The target was an amino acid-binding protein from Bacillota.

Target sequence: MMKQLSVFAENKKGAINDITKELADANINLYALLTNDSSAFAIVRMIVSDTEKAQEILKKQYLTHLDSVLAVRVSNEVGSLNRLLEDVKECNINIDYLYTTFGWDTPQPIMLIHCEEEEELEISLKNKGYDLM

Starting nanobody, numbered sequentially along its chain: QVQLVESGGGLVQAGGSLRLSCAASGFTFRIILMHWYRQAPGKEREWVAAILVIDGLTHYADSVKGRFTISRDNAKNTVYLQMNSLKPEDTAVYYCNVLEELGGGRLRDYWGQGTQVTVSA

The predicted pose of the binder on its target:
Amino acid sequence: MMKQLSVFAENKKGAINDITKELADANINLYALLTNDSSAFAIVRMIVSDTEKAQEILKKQYLTHLDSVLAVRVSNEVGSLNRLLEDVKECNINIDYLYTTFGWDTPQPIMLIHCEEEEELEISLKNKGYDLM
Amino acid sequence: QVQLVESGGGLVQAGGSLRLSCAASGFTFRIILMHWYRQAPGKEREWVAAILVIDGLTHYADSVKGRFTISRDNAKNTVYLQMNSLKPEDTAVYYCNVLEELGGGRLRDYWGQGTQVTVSA
């Protein structure tokens, strides 16, 4: 399980730039990013190098929330991501959302998965031999 | 069917107080964020305050900090805006906005019809 920081910002010009600038100024690395928009607001979901520090800085201007997400390293070979998704499908677990990034110390793909049954999915993927972070 | 019903607007003298409410019903998925917006005549709609449903954290526009308080009742799906020390520049139609999170991470928001607040000098 990894910590994910969610930041709620008005959906206006430059909002994501302002958030990433605050992190850069605080020497916090951004490892992964997903944005979800509505007409009024956006949710900026992030994996960062120092989650608690990032939240302390950003909560001064934004509503923030911490979540857990499942992080699965997959091999960088053809079909590896599809095989993972088939294995998740076999668990009969609904995924709320997912996104990908690469490892910071290796070029290995990482799949980030949020669902209500994260603990059940984690156990199932461990039993199938996946490398979970 | 999602419905948002605002109430509590009216005419008040400067320095006075009003409490707005917004009752939300009919959601299929989870509500994650509830807001108040306002629109003065001839101006664009502006955000006023927000409350995060999961933990009750609040955030305010600078123009209303210390004067307005957003809150939510324990039965959930009803949000309030307590407006104190009202000024003529607070005169606007006040709108409730509710953010629903759908499957796949998609977001949908809903707007109420609005309630008029008029602050006389």
């Amino acid at each position: 399980m990894m910590k994910q920081l969610s930041v709620f910002a008005e959906n206006k010009k430059g909002a994501i730039n302002d958030i990433t600038k605050e992190l850069a100024d605080a020497n916090i690395n951004l490892y992964a990013l997903l944005t979800n928009d509505s007409s009024a607001f956006a949710i900026v979901r992030m994996i960062v190098s120092d989650t608690e520090k990032a939240q302390e800085i950003l909560k001064k201007q934004y509503l923030t929330h911490l979540d857990s997400v499942l992080a699965v390293r997959v091999s960088n070979e053809v079909g590896s991501l599809n095989r993972l998704l088939e294995d998740v499908k076999e668990c009969n677990i609904n995924i709320d959302y997912l996104y990908t990034t690469f490892g910071w110390d290796t070029p290995q793909p990482i799949m980030l998965i949020h669902c209500e049954e994260e603990e059940e999915l984690e156990i199932s993927l461990k039993n199938k031999g996946y490398d979970l972070m | 069917q999602v419905q948002l019903v605002e109430s509590g607007g009216g005419l008040v003298q400067a320095g006075g107080s009003l409490r707005l409410s917004c009752a939300a019903s009919g959601f299929t998925f989870r509500i994650i964020l509830m807001h108040w917006y306002r629109q003065a005549p001839g101006k664009e709609r502006e955000w006023v305050a927000a409350i995060l449903v999961i933990d009750g954290l609040t955030h305010y526009a600078d123009s209303v900090k210390g004067r307005f308080t957003i809150s939510r009742d324990n039965a959930k799906n009803t949000v309030y805006l307590q407006m104190n020390s009202l000024k003529p520049e607070d005169t606007a139609v006040y709108y409730c906005n509710v953010l629903e999170e759908l499957g796949g991470g998609r977001l949908r928001d809903y707007w109420g019809q609005g309630t008029q607040v008029t602050v006389s000098a």

All structures and binding effects here were computed rather than measured, and may be mistaken.

## Design 1: L52I, L99Y, L107Y

The L52I/L99Y/L107Y variant was predicted to bind far less avidly than the starting nanobody, which remained the incumbent, the best design so far. Binder Leu52 in CDR2 had rested on target Phe8. In CDR3, Leu99 had only grazed the target, while Leu107 lay against its Asn36, Asp37, Ser38 and Ile43. Two tyrosines may have crowded this patch, but the variant gave no reliable structure to check.

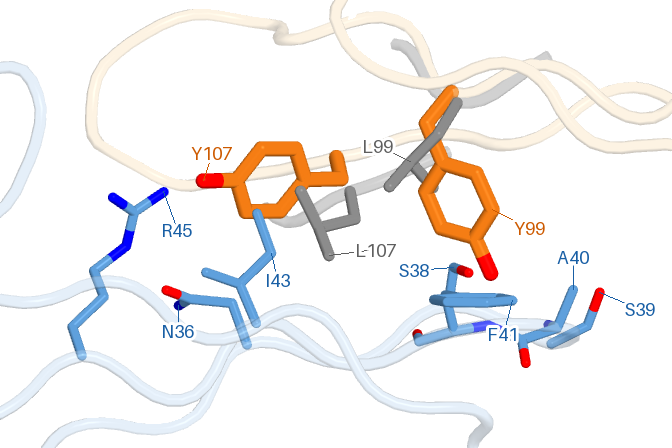
L107Y and L99Y overlaid on the earlier pose near target Asn36, Phe41 and Ile43, with old side chains gray, new ones orange and target residues blue. Each close-up shows one of several predicted models, with close polar atoms joined by dashes; the discussion ignores those that don't recur across predictions.

## Design 2: I32E, L57D, L107F

Predicted affinity for the I32E/L57D/L107F variant fell steeply. Binder Glu32 in CDR1 met target Phe8, plausibly a poor partner for a charge, while Asp57 in CDR2 stayed peripheral. Phe107 reached more target residues than leucine had, adding Phe41 and Ala42, but binder Asp109 lost its hydrogen bond to target Ser38.

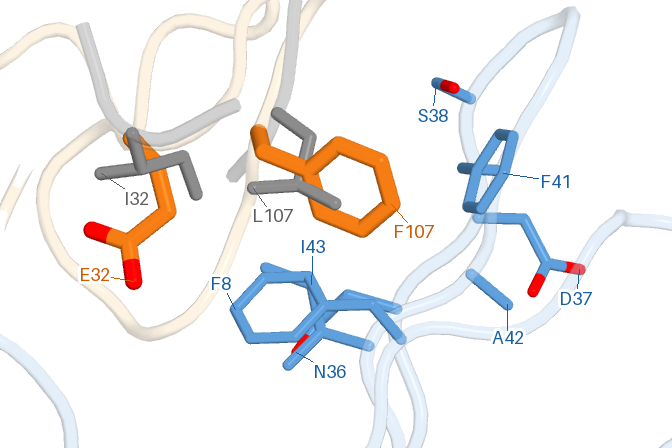
L107F and I32E near target Phe8, Phe41 and Ile43.

## Design 3: L52Y, L57I

Swapped into the incumbent, L52Y and L57I impaired predicted binding. Binder Tyr52 kept target Phe8, reached His65 and hydrogen-bonded to Asp67, while position 57 remained marginal. However, binder Leu33 and framework Trp47 both lost contact with target Phe41, suggesting that the larger ring came at the expense of packing elsewhere.

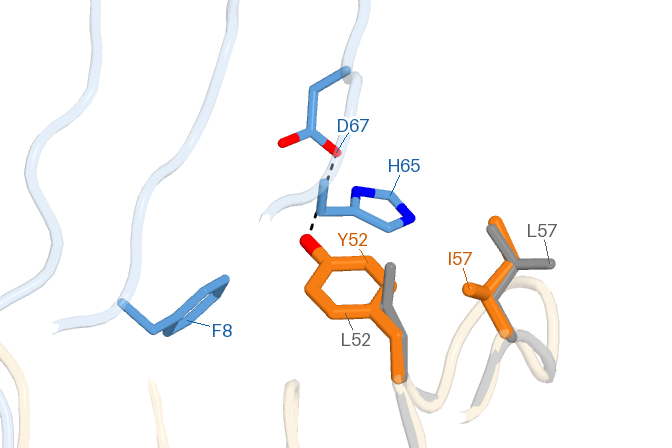
L52Y and L57I near target Phe8, His65 and Asp67, with the old binder overlaid on the new pose.

## Design 4: L33M, L57S, G103P

The binder bearing L33M, L57S and G103P was expected to stick better, and became the incumbent. Met33 in CDR1 covered target Phe8 and Phe41 as leucine had, and the other two positions hardly engaged the target, so the contacts did not explain the gain. Proline may have stiffened CDR3, or serine may have suited an exposed edge.

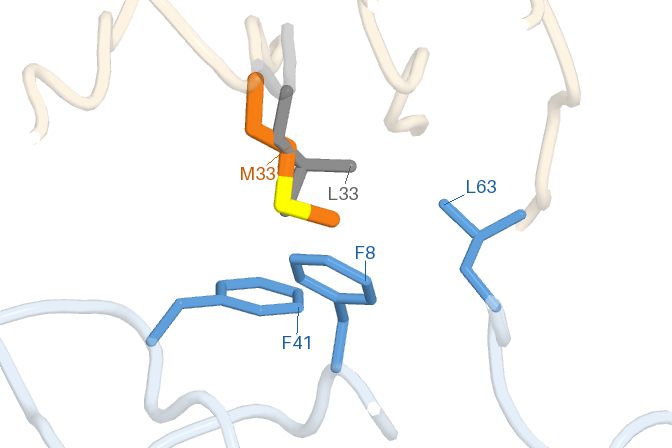
L33M beside target Phe8, Phe41 and Leu63.

## Design 5: D55T, T58Y, L107S

D55T, T58Y and L107S greatly weakened modelled binding. In CDR2, Thr55 settled against target His65 and Tyr58 only brushed target Leu63. Binder Ser107 traded leucine's broad packing for a hydrogen bond to the target's Asp37 backbone, probably a poor exchange. The binder also lost Asp109's bond to target Ser38 and Arg30's salt bridge to target Glu116.

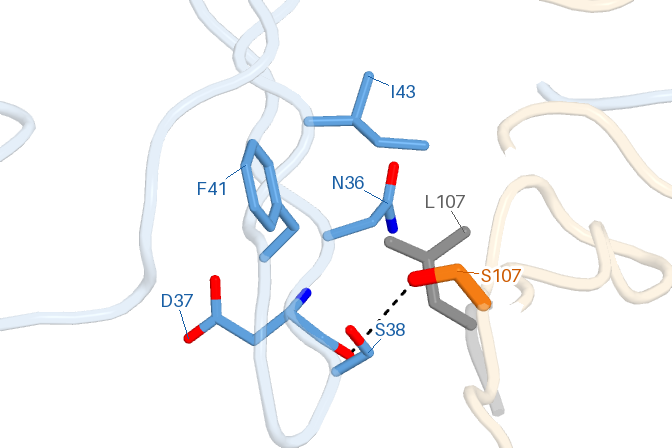
L107S near target Asn36, Asp37 and Ile43.

## Design 6: D55Y, T58S, D109L

The D55Y/T58S/D109L variant was predicted to bind much less avidly than the incumbent. Binder positions 55 and 58 had been peripheral, whereas Asp109 in CDR3 had hydrogen-bonded to the target loop of Ser38, Ser39 and Ala40. A leucine side chain cannot accept such bonds, making it the likeliest culprit, although no dependable pose emerged.

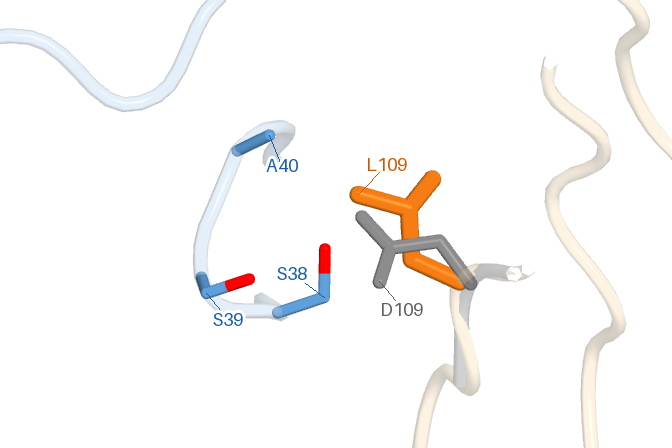
D109L beside target Ser38, Ser39 and Ala40.

## Design 7: I32F, G104F

Computed affinity for the I32F/G104F variant went down. Binder Phe32 gained packing against target Phe8 and Ile43. In CDR3, Phe104 kept the backbone hydrogen bond to target Asp96, but its ring found no partner. Binder Asp109 again lost its bond to target Ser38, perhaps because the added bulk shifted the fit.

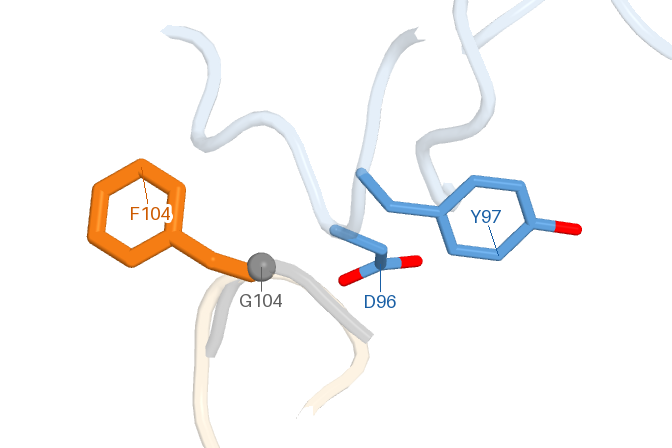
G104F beside target Asp96 and Tyr97.

## Design 8: M33L, I54V

Introduced into the incumbent, M33L and I54V left predicted binding about the same and were not kept. Binder Leu33 held target Phe41 but lost Phe8, while Val54 in CDR2 met target His65 as isoleucine had. Both positions appeared to tolerate conservative hydrophobic substitutions.

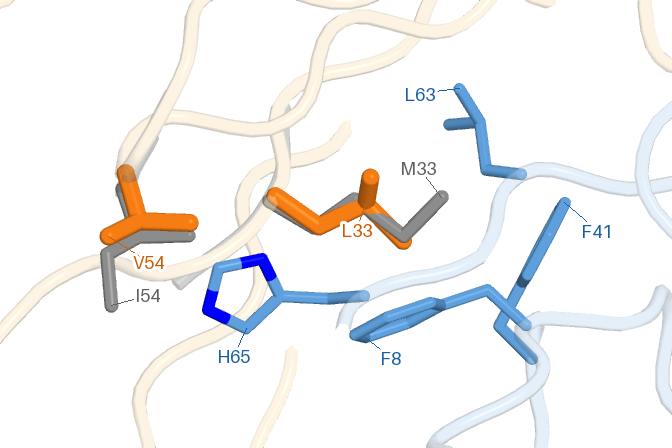
M33L and I54V near target Phe8, Phe41 and His65.

## Design 9: A50I, G105L, L107R

The binder carrying A50I, G105L and L107R was expected to stick far worse than the incumbent. Ile50 in CDR2 gained contact with target Phe41 and Leu63. Leu105 in CDR3 reached target Leu34 and Tyr97, but the loop lost its backbone bonds to target Asn36 and Asp96. Binder Arg107 also sat near target Arg45, where the like charges probably repelled.

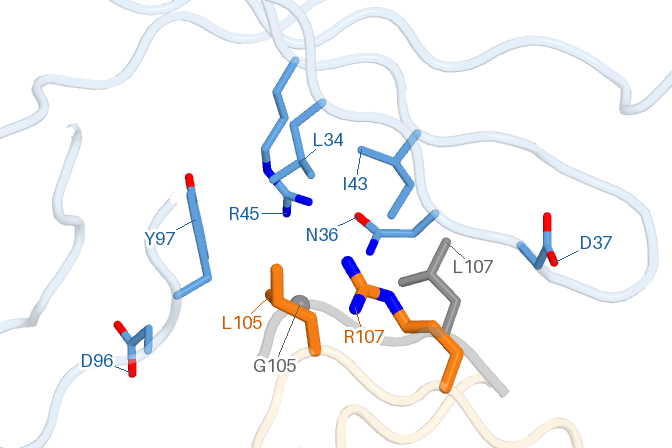
L107R and G105L near target Asn36, Arg45 and Tyr97.

## Design 10: P103T, G105D, L107F

P103T, G105D and L107F weakened predicted binding. Binder Thr103 stayed marginal, and Asp105 gained a salt bridge to target Arg45 while giving up the backbone bond to target Asp96. Phe107 lost leucine's contacts with target Asp37 and Ser38, and binder Asp109 lost its bond to that serine. The new charge pair apparently could not cover these losses.

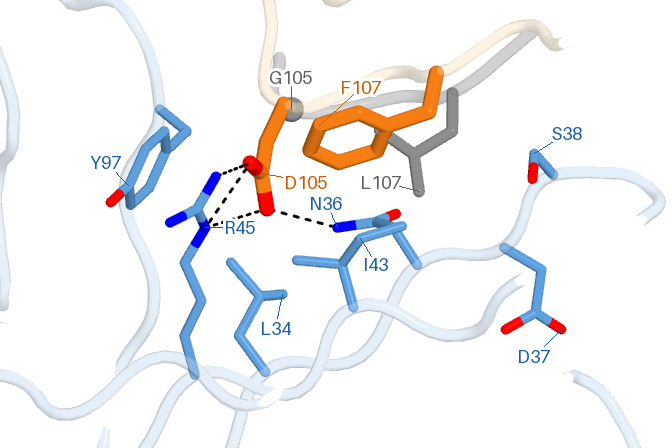
G105D and L107F near target Asn36, Ile43 and Arg45.

## Design 11: L99V, L107F, R108Q

Predicted affinity for the L99V/L107F/R108Q variant dropped sharply. Binder Val99 and Phe107 both met target Phe41, but position 107 no longer covered target Asp37 and Ser38. Binder Gln108 lost arginine's light contact with that serine, and binder Asp109 its hydrogen bond to it. Extra hydrophobic contact seemed a poor substitute for holding this loop.

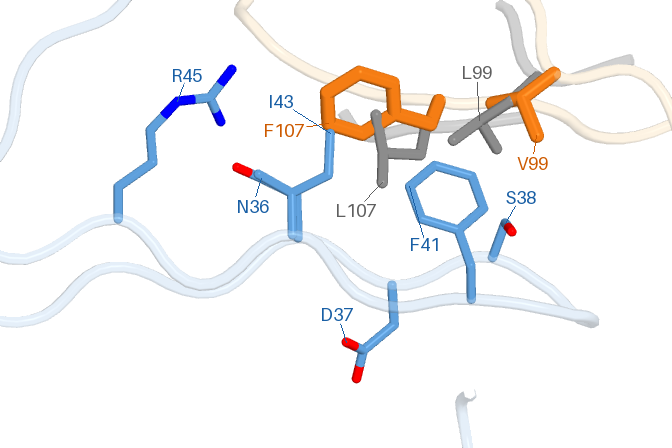
L107F and L99V near target Ser38, Phe41 and Ile43.

## Design 12: G105Y, R106N, D109Q

Placed in the incumbent, G105Y, R106N and D109Q severely impaired modelled binding. Binder Tyr105 lay against target Leu34, Tyr97 and Leu98 but lost the Asp96 backbone bond, and binder Asn106 made no lasting contact. Gln109 retained most of aspartate's hydrogen bonds, missing that to the target's Ser39 backbone. The lost charge may have mattered, but the contacts did not fully explain so large a fall.

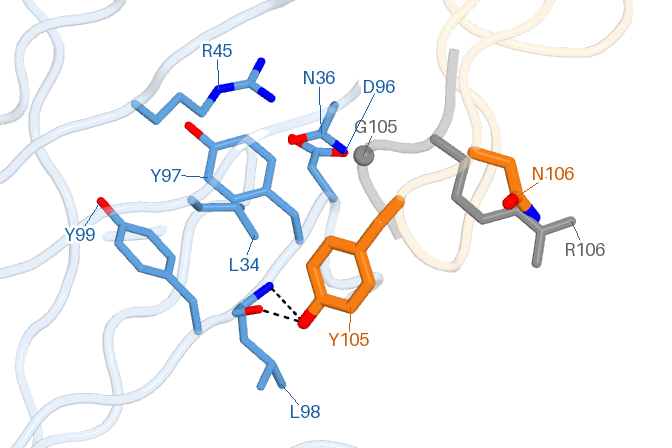
G105Y and R106N near target Leu34, Tyr97 and Leu98.

## Design 13: H59E, G104I, L107T

The binder bearing H59E, G104I and L107T was predicted to hold less well than the incumbent. Glu59 in CDR2 lost histidine's hydrogen bond to the target's Gln61 backbone, while Ile104 preserved its backbone bond. Binder Thr107, like serine earlier, exchanged packing for a bond to the target's Asp37 backbone, suggesting that small polar residues underfilled this site.

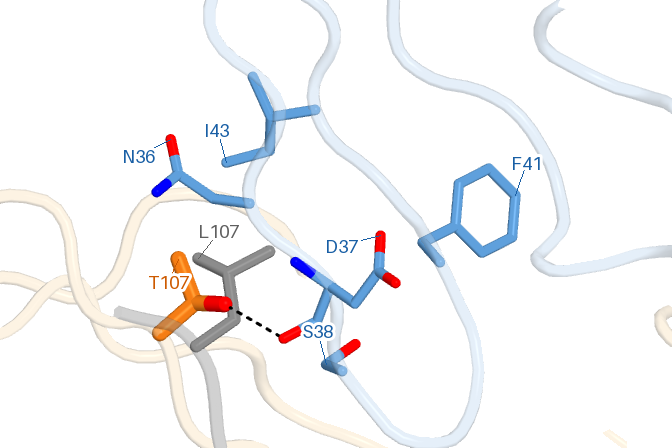
L107T near target Asn36, Asp37 and Ile43.

## Design 14: I32V, I54V, G105A

I32V, I54V and G105A improved predicted binding, and all three passed into the new incumbent. The valines preserved the isoleucines' contacts. Binder Ala105 lost the backbone bond to target Asp96, kept that to target Asn36 and added packing against target Tyr97. A methyl group may have fitted where larger side chains had not, though its contribution was not isolated.

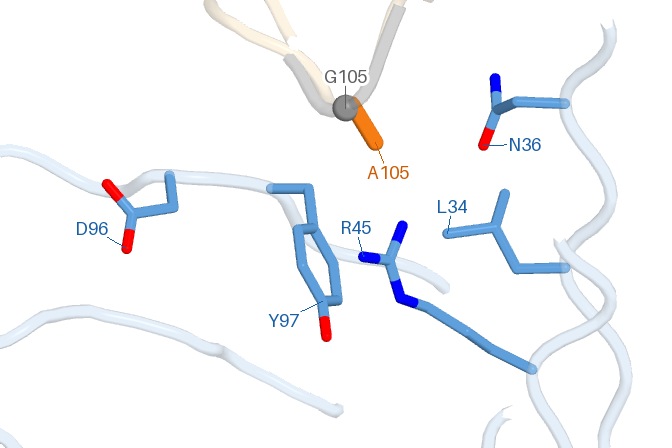
G105A near target Asn36, Asp96 and Tyr97.

## Design 15: S57F, T58I, G104Y

The S57F/T58I/G104Y variant was expected to bind far less avidly than the incumbent. Binder Phe57 and Ile58 only skimmed target Leu63, and Tyr104 retained the backbone bond to target Asp96, so the contacts offered little explanation. The loop may have needed glycine's conformational freedom at 104, consistent with the phenylalanine and isoleucine variants.

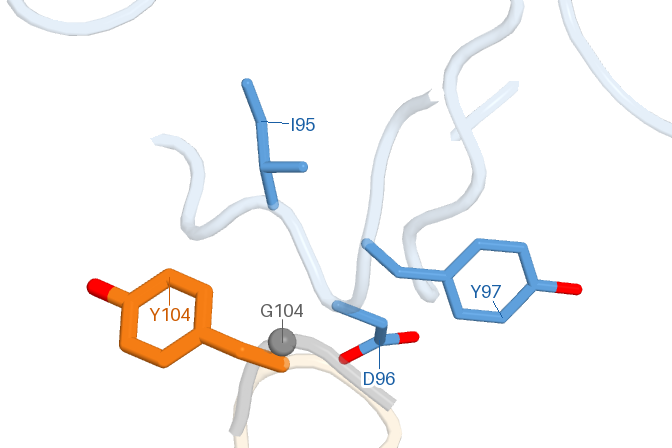
G104Y near target Ile95, Asp96 and Tyr97.

## Design 16: F29Y, H35M

Predicted affinity for the F29Y/H35M variant went up, making it the incumbent. In CDR1, position 29 made no persistent target contact before or after, while Met35 replaced histidine against target Phe41. A flexible, nonpolar thioether plausibly suited that ring better, although F29Y may also have contributed.

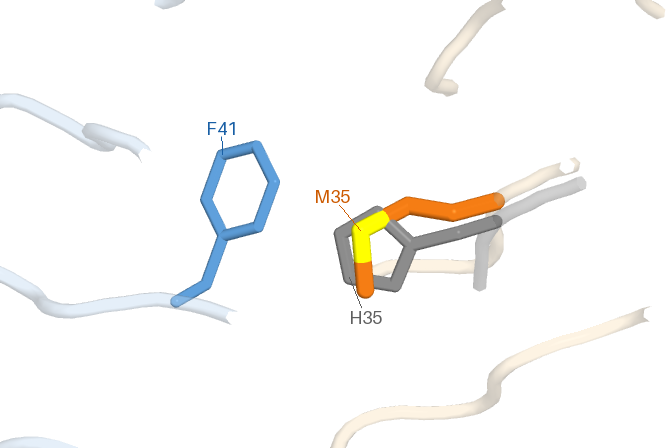
H35M beside target Phe41.

## What the predictions favored

Design 16 was the best overall, with far stronger predicted binding than the start and a confidently modelled interface. It carried F29Y, I32V, L33M, H35M, I54V, L57S, G103P and G105A.

Final sequence: QVQLVESGGGLVQAGGSLRLSCAASGFTYRIVMMMWYRQAPGKEREWVAAILVVDGSTHYADSVKGRFTISRDNAKNTVYLQMNSLKPEDTAVYYCNVLEELPGARLRDYWGQGTQVTVSA

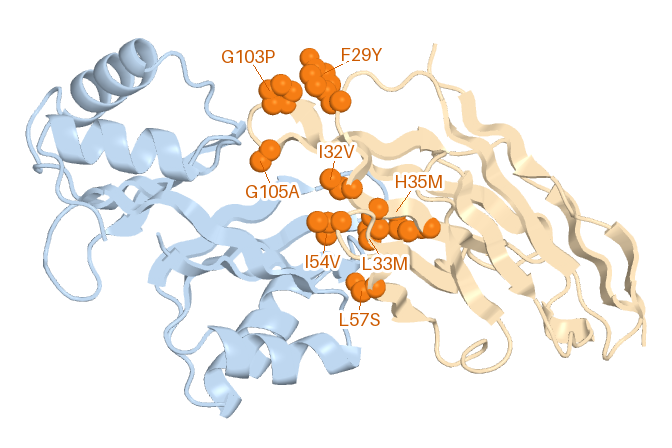
The final complex, with the target pale blue, the binder pale orange and side chains differing from the start as orange spheres.

Because substitutions came in groups, preferences at single positions remained inferences. Around target Phe8 and Phe41, the predictions favored nonpolar binder residues: methionine or leucine at 33, methionine at 35, Trp47 and Leu52. Valine or isoleucine at 54 suited target His65. The binder's polar anchors were His59 to the target's Gln61 backbone, Glu101 to its Arg45, and Asp109 to its Ser38–Ala40 loop.

In CDR3, the predictions favored glycine at 104, a small alanine at 105, leucine at 107 and aspartate at 109. They disfavored bulk at 104 and 105, aromatic, polar or charged replacements for Leu107, and new contacts gained at the cost of the hydrogen bond between binder Asp109 and target Ser38.